# Antibody substitutions at an Ig-like domain of obscurin-like protein 1

The target is an immunoglobulin-like domain of human obscurin-like protein 1, a cytoskeletal adaptor.

Target sequence: PRLRFTRPLQDVEGREHGIAVLECKVPNSRIPTAWFREDQRLLPCRKYEQIEEGTVRRLIIHRLKADDDGIYLCEMRGRVRTVANVT

The site centres on a strand surface carrying the hydrophobic F36, I71, L73 and V83. Acidic groups come from loop residues E38, D39 and D69 and from helical D67, while R37, R79 and R81 supply positive charge.

The binder is an antibody Fv, numbered sequentially along each chain.

Starting sequences: VH: EVQLVQSGAEVKKPGSSVKVSCKASGGIFVMHFISWVRQAPGQGLEWMGGILLVKDLINYAQKFQGRVTITADESTSTAYMELSSLRSEDTAVYYCARLPYYGSTYYASWGQGTLVTVSS VL: NFMLTQPHSVSESPGKTVTISCTRSSGSIDSKNLYWYQQRPGSAPTTVIYRGSRRPSGVPDRFSGSIDSSSNSASLTISGLKTEDEADYYCQSFDISLNRVVFGGGTKLTVL

This is the structural model for those sequences.
Amino acid sequence: PRLRFTRPLQDVEGREHGIAVLECKVPNSRIPTAWFREDQRLLPCRKYEQIEEGTVRRLIIHRLKADDDGIYLCEMRGRVRTVANVT
Amino acid sequence: EVQLVQSGAEVKKPGSSVKVSCKASGGIFVMHFISWVRQAPGQGLEWMGGILLVKDLINYAQKFQGRVTITADESTSTAYMELSSLRSEDTAVYYCARLPYYGSTYYASWGQGTLVTVSS
Amino acid sequence: NFMLTQPHSVSESPGKTVTISCTRSSGSIDSKNLYWYQQRPGSAPTTVIYRGSRRPSGVPDRFSGSIDSSSNSASLTISGLKTEDEADYYCQSFDISLNRVVFGGGTKLTVL
């Protein structure tokens, strides 16, 4: 049986100086996830807040700027991925 | 920092096919929108199609629909373009490029080009 | 769906300023979706402007890009022209409705 997100990411629109919230669900609360934006693995920090609550995996992008546009990706093991645009 | 290296020049006969490879380094391959763009001698840039693995997107310019096949192999970070039923008019330099996908903030990276000569 | 139209050629003397236009035929031109490439003979294209007005590292600040919504066009402006600027220049945009890339026809810049 192959892993799949129980709820994939959805595209979001944000406003400059606001926040954007990307959220997906994994099948098991013990499955770790990693977040990426374009070419870069995102590490948790004030700008990129990463939250795990049960099966929920959430990325909060703070202090939005035009440069925060792009494709964001959440990855589980086995190269299982879900993607969304932030605009 | 993304670099694209293409396979070498090819000489082909009319009616045959050519398959050009494009190996990417840097960045995250499945996030790259890899396009194929050709340029006949003295002519402009002509987009042939592109692939974005993370979105399961493969798209072709209308002119090449039915003759071009674009694939990619994530494990080798390599994209391929195959053009069939070659004619002398297909003589061109074929580039792969990581072009900006809609909404992206990076700028394009281009391969060095692959000369394909079709001669009878 | 849309086309990008550029003049076939432009010319100007060293030290002067040249502007190359790129007009979109339908739908609104968008700075987040407009790119300029320089191509010297025998070489692959390189980016001189991305997202309408931004310069990659290493591109001189005498290269600038702008958008004019009223004429639905973009412009690449090169000031202080140098003979090394002699090249072909292409604008490019992405057609989201078809998920396709659109290039302008290209402009040959001659520095006399």

At the outset, heavy-chain CDR-H1 and CDR-H2 cover the hydrophobic surface, and CDR-H3 meets target E38 and D39. Heavy-chain framework residue E74 pairs with target R79 and R81, while basic light-chain residues pair with target D67 and D69. All structures and binding effects here are computed, with none measured. Each mutant is compared with the reference, the best design so far.

1. G to N at heavy-chain position 27, in CDR-H1, is predicted to impair binding. Glycine only grazes target D39, and asparagine adds a similarly faint contact with Q40. Although contacts form elsewhere, heavy-chain G103 loses its backbone hydrogen bond to target G70 and heavy-chain T105 leaves target D67, so the cost may be indirect. The starting design remains the reference.

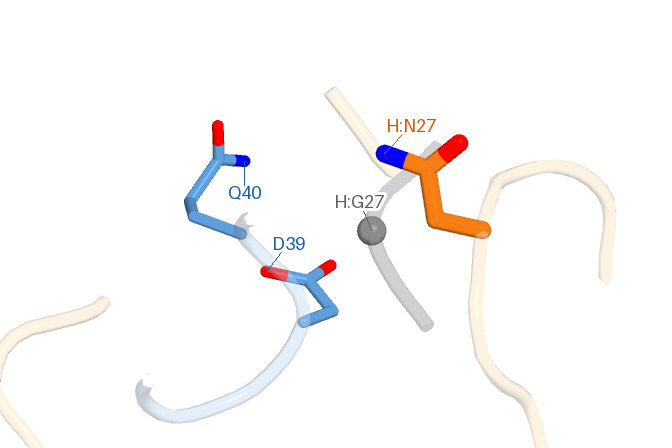
Heavy-chain G to N at position 27 near target D39 and Q40, with the old side chain gray, the new one orange and target residues blue. Only one of the repeated predictions is pictured each time, with dashes for its possible hydrogen bonds; a bond that most other predictions lack is treated as absent in the text.

2. Y to L at heavy-chain position 106, in CDR-H3, is predicted to improve binding slightly. Tyrosine rests against target E38, whereas leucine reaches both E38 and D39. Heavy-chain S104 gains a hydrogen bond to target E38, though the backbone bond to target G70 goes. The smaller side chain may fit this loop more closely. This mutant becomes the reference.

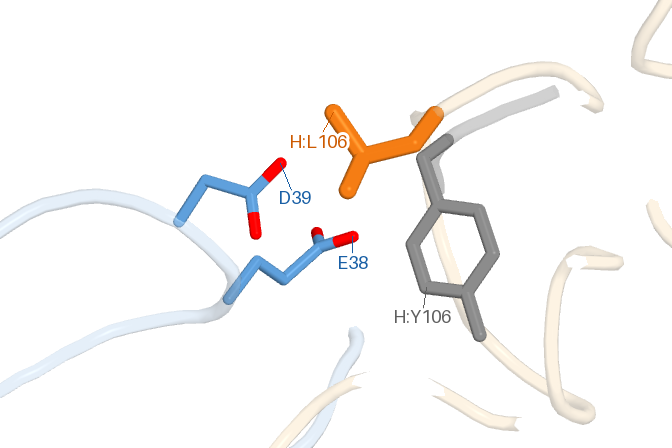
Heavy-chain Y to L at position 106, with target E38 and D39.

3. Substituting T to R at heavy-chain position 105, also in CDR-H3, is predicted to impair binding. Threonine hydrogen-bonds to target R37 and E38 and lies against D67. Arginine keeps the backbone bond to E38 and makes a salt bridge with D67, but gives up the hydroxyl's bonds and brings positive charge close to R37. These costs plausibly outweigh the new pairing, and threonine stays.

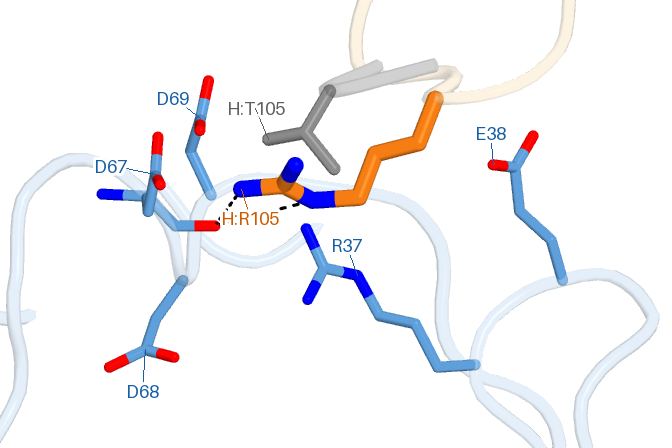
Heavy-chain T to R at position 105, with target R37, E38, D67, D68 and D69.

4. Next door, S to R at heavy-chain position 104 is predicted to impair binding. Serine's hydrogen bond to target E38 becomes a salt bridge, with added packing against I71. However, heavy-chain I28, K55 and E74 lose packing against target D39, I71 and R79, respectively. Accommodating the long side chain may disturb the wider interface, and serine is retained.

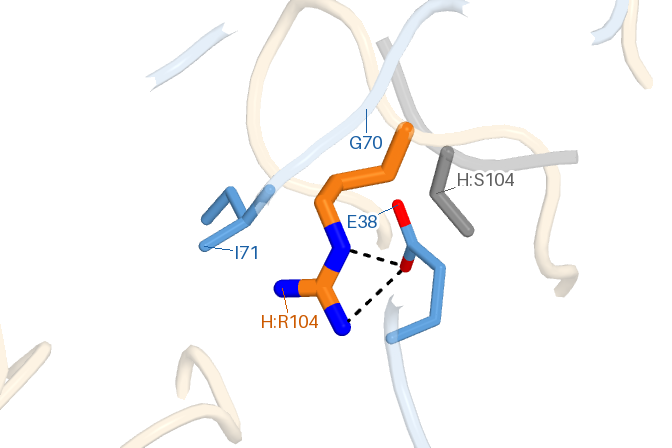
Heavy-chain S to R at position 104, with target E38, G70 and I71.

5. V to D at heavy-chain position 54, in CDR-H2, is predicted to impair binding severely. Valine makes a hydrophobic contact with target V83. The mutant cannot be placed reliably on the target, leaving its contacts unknown, but forcing a carboxylate against a nonpolar surface is a likely penalty. The reference keeps valine.

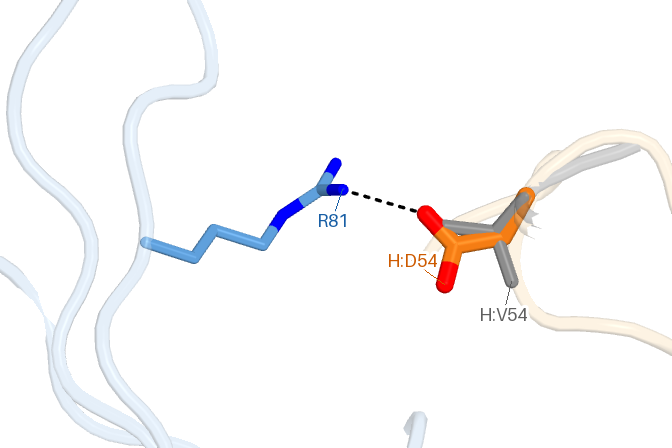
Heavy-chain V to D at position 54, with target R81 and the old binder superimposed on the new pose.

6. Back at heavy-chain position 105, T to N is predicted to impair binding. Asparagine lies against target D67 and bonds to its backbone, but threonine's hydrogen bonds to R37 and E38 disappear. Polarity alone seems insufficient, perhaps because an amide places its bonding groups differently from a hydroxyl. The substitution is dropped.

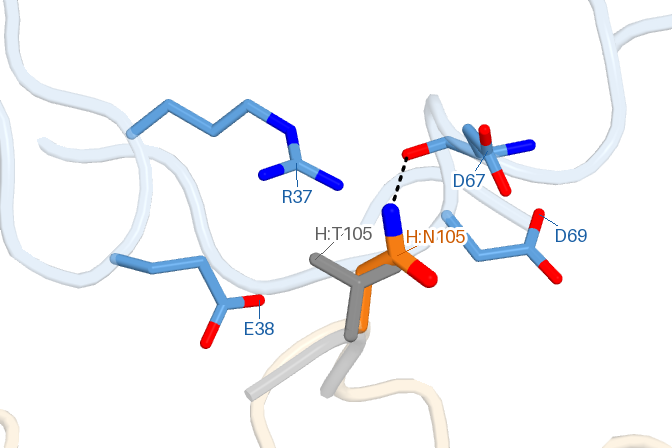
Heavy-chain T to N at position 105, with target R37, E38, D67 and D69.

7. T to Y at heavy-chain position 105 is predicted to impair binding as well. The ring leans on target R37 and E38 without reproducing threonine's hydrogen bonds, and heavy-chain S104 also loses its bond to target E38. Arginine, asparagine and tyrosine all forfeit the bonds made by threonine's hydroxyl, suggesting that its placement matters. The reference is unchanged.

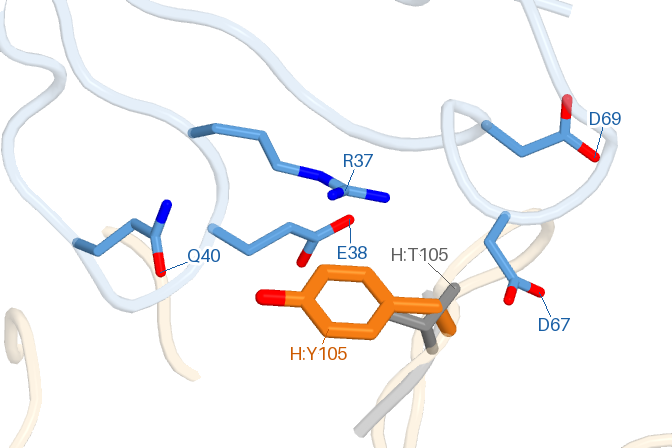
Heavy-chain T to Y at position 105, with target R37, E38, Q40, D67 and D69.

8. Within CDR-H3, Y to P at heavy-chain position 102 is predicted to impair binding. Neither residue touches the target consistently, yet heavy-chain E74 loses its salt bridge with target R79 and heavy-chain K55 leaves target I71. Proline restricts the backbone and may alter how the antibody sits. Tyrosine stays.

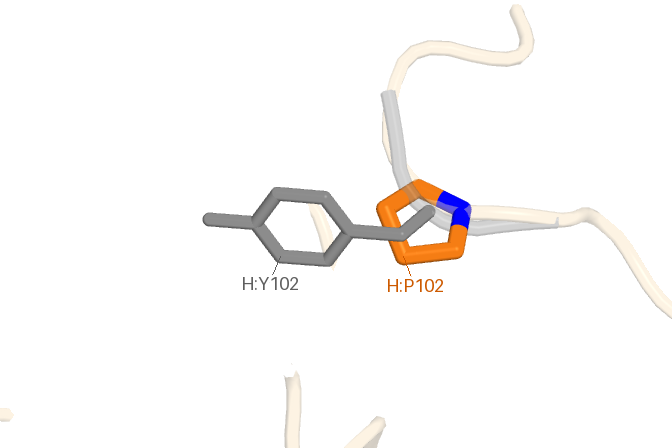
Heavy-chain Y to P at position 102, with no target residue near enough to draw.

9. H to N at heavy-chain position 32, in CDR-H1, is predicted to impair binding. Both residues merely brush target D39, so local contacts do not explain the result. Elsewhere, contacts form with target D69 and G70, while heavy-chain K55 and E74 again part from target I71 and R79. The mutant is set aside.

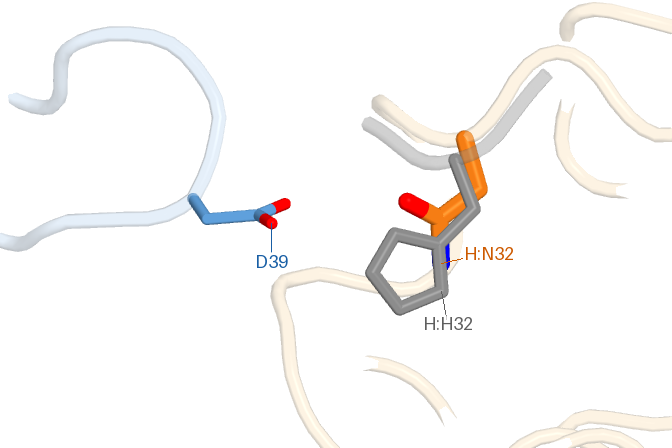
Heavy-chain H to N at position 32, with target D39.

10. G to N at heavy-chain position 27, now alongside heavy-chain L106, is again predicted to impair binding. Where glycine hardly reaches target D39, asparagine presses against it and bonds to its backbone. However, heavy-chain R98 loses its salt bridge to that aspartate, and the negatively charged heavy-chain E1 comes close to it. The exchange appears unfavorable, and glycine remains.

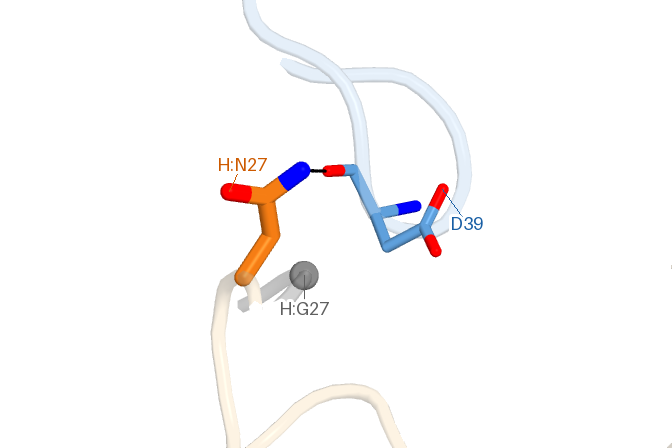
Heavy-chain G to N at position 27, with target D39.

11. In CDR-H1, V to K at heavy-chain position 30 is predicted to impair binding greatly. Valine sits against target R81, while the lysine mutant yields no trustworthy pose. Repulsion between lysine and that arginine is a reasonable inference. Valine is kept.

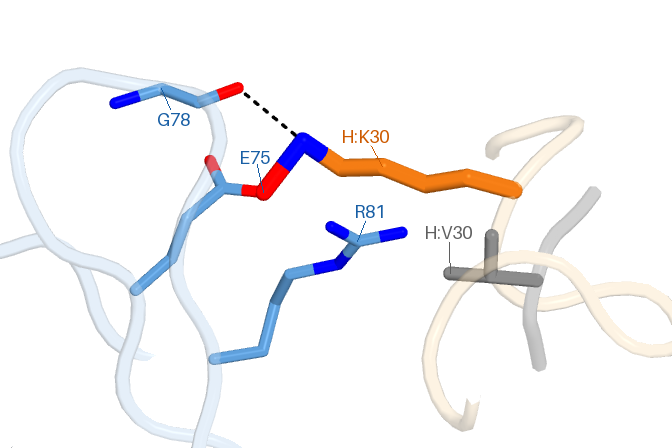
Heavy-chain V to K at position 30, with target E75, G78 and R81 and the old binder superimposed on the new pose.

12. H to S at heavy-chain position 32 is predicted to improve binding. Histidine's faint contact with target D39 goes, and serine makes no lasting contact of its own. Neighboring heavy-chain M31 gains packing against target F36 and R37, although heavy-chain T105 loses its bond to target R37. Serine, smaller than histidine or asparagine, may give the methionine room to settle. The new reference carries heavy-chain S32 and L106.

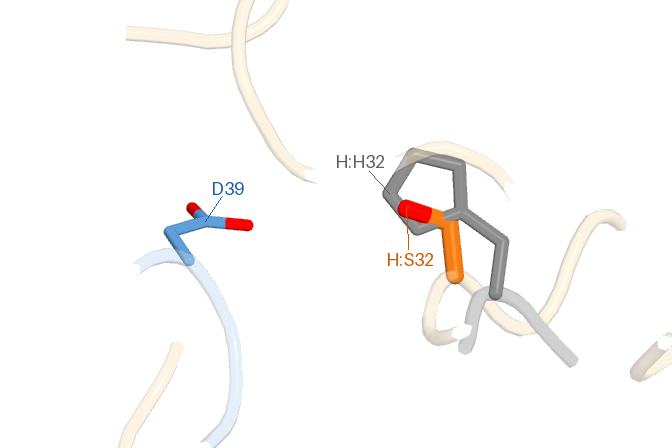
Heavy-chain H to S at position 32, with target D39.

13. R to I at light-chain position 100, in CDR-L3, is predicted to impair binding. Neither side chain holds a contact with the target. Heavy-chain M31 loses its packing against target F36 and R37, suggesting an indirect effect whose route is unclear. Arginine stays.

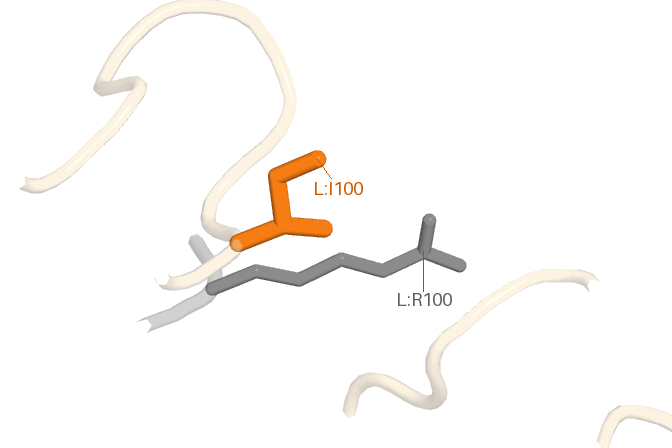
Light-chain R to I at position 100, with no target residue near enough to draw.

14. At heavy-chain position 103, in CDR-H3, G to N is predicted to improve binding. Glycine only skims target R37 and D69, whereas asparagine rests against D69 and hydrogen-bonds to it. Heavy-chain L106 also regains packing against target D39. An amide is a good donor for a carboxylate, which probably contributes to the gain. Heavy-chain N103 joins S32 and L106 in the reference.

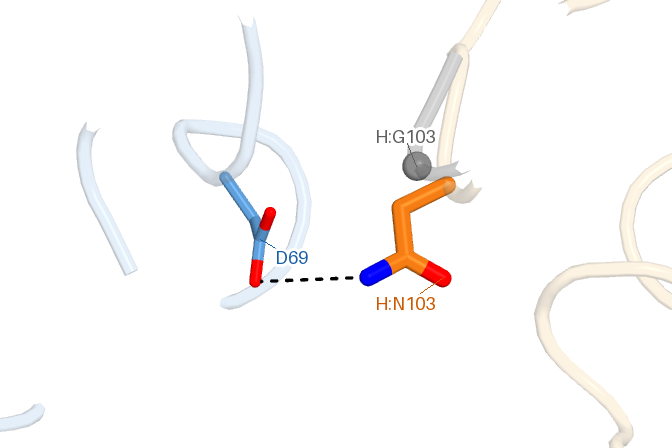
Heavy-chain G to N at position 103, with target D69.

15. K to Y at heavy-chain position 55, in CDR-H2, is predicted to impair binding sharply. Lysine lies against target I71, but tyrosine goes to V83 instead. Despite some new contacts, heavy-chain I28 and M31 both leave target F36, and heavy-chain E74 loses its salt bridge with target R79. The bulky ring may shift the antibody across the hydrophobic surface. Lysine is retained.

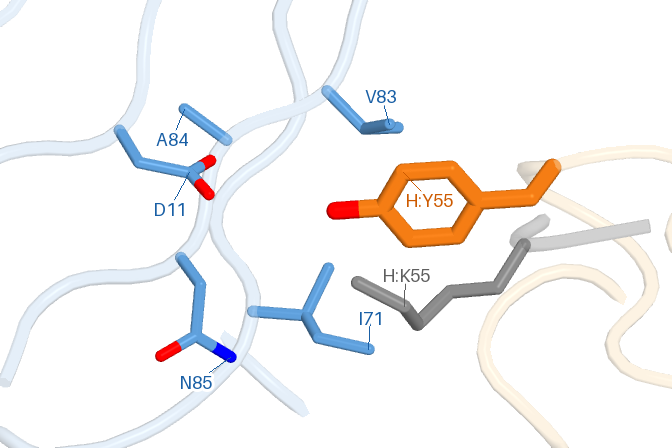
Heavy-chain K to Y at position 55, with target D11, I71, V83, A84 and N85.

16. I to N at heavy-chain position 28, in CDR-H1, leaves predicted binding about the same. Isoleucine nestles against target F36, D39 and Q40. Asparagine instead hydrogen-bonds to the backbone of target E38 and uses its own backbone to bond to D39. Polar contacts seem to compensate for lost packing, and the reference keeps isoleucine.

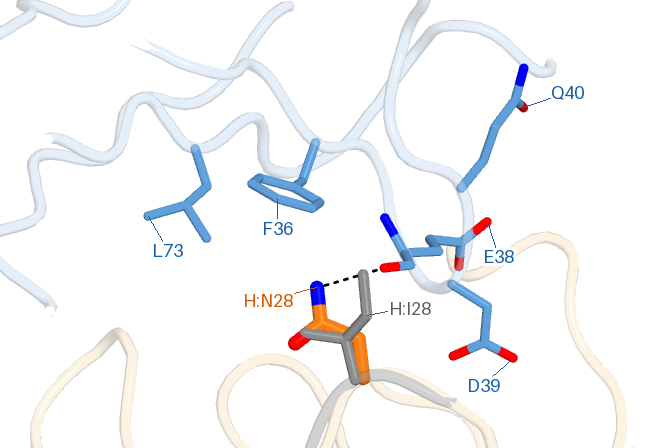
Heavy-chain I to N at position 28, with target F36, E38, D39, Q40 and L73.

The best design combines heavy-chain H to S at position 32, G to N at position 103 and Y to L at position 106. Together they are predicted to improve binding greatly over the start, and the interface is modelled with confidence.

Final sequences: VH: EVQLVQSGAEVKKPGSSVKVSCKASGGIFVMSFISWVRQAPGQGLEWMGGILLVKDLINYAQKFQGRVTITADESTSTAYMELSSLRSEDTAVYYCARLPYYNSTLYASWGQGTLVTVSS VL: NFMLTQPHSVSESPGKTVTISCTRSSGSIDSKNLYWYQQRPGSAPTTVIYRGSRRPSGVPDRFSGSIDSSSNSASLTISGLKTEDEADYYCQSFDISLNRVVFGGGTKLTVL

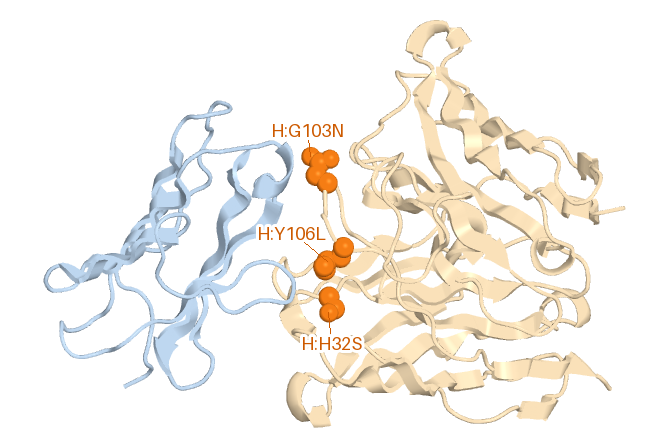
The final complex, with the target pale blue, the binder pale orange and side chains that differ from the start as orange spheres.

Against this target, the predictions favor nonpolar cover for the strands: heavy-chain M31 on target F36, I71 and L73, heavy-chain V54 on target V83, and heavy-chain V30 on target R81. Heavy-chain K55 and Y101 add packing against target I71, while heavy-chain position 28 accepts isoleucine or asparagine.

Along the acidic loops, they favor compact hydrogen-bond donors, with heavy-chain N103 facing target D69 and heavy-chain S104 and T105 facing target E38, supported by heavy-chain L106 and a small serine at position 32. Salt bridges complete the modelled interface, joining heavy-chain E74 to target R79 and R81, heavy-chain R98 to target D39, and light-chain R51 and R54 to target D67, though no substitution tests these directly.

The predictions argue most strongly against aspartate at heavy-chain position 54, lysine at 30 and tyrosine at 55. They also disfavor larger replacements at heavy-chain positions 104 and 105, asparagine at 27 or 32, proline at 102, and isoleucine at light-chain position 100. A promising local contact is best judged alongside whatever the rest of the interface gives up.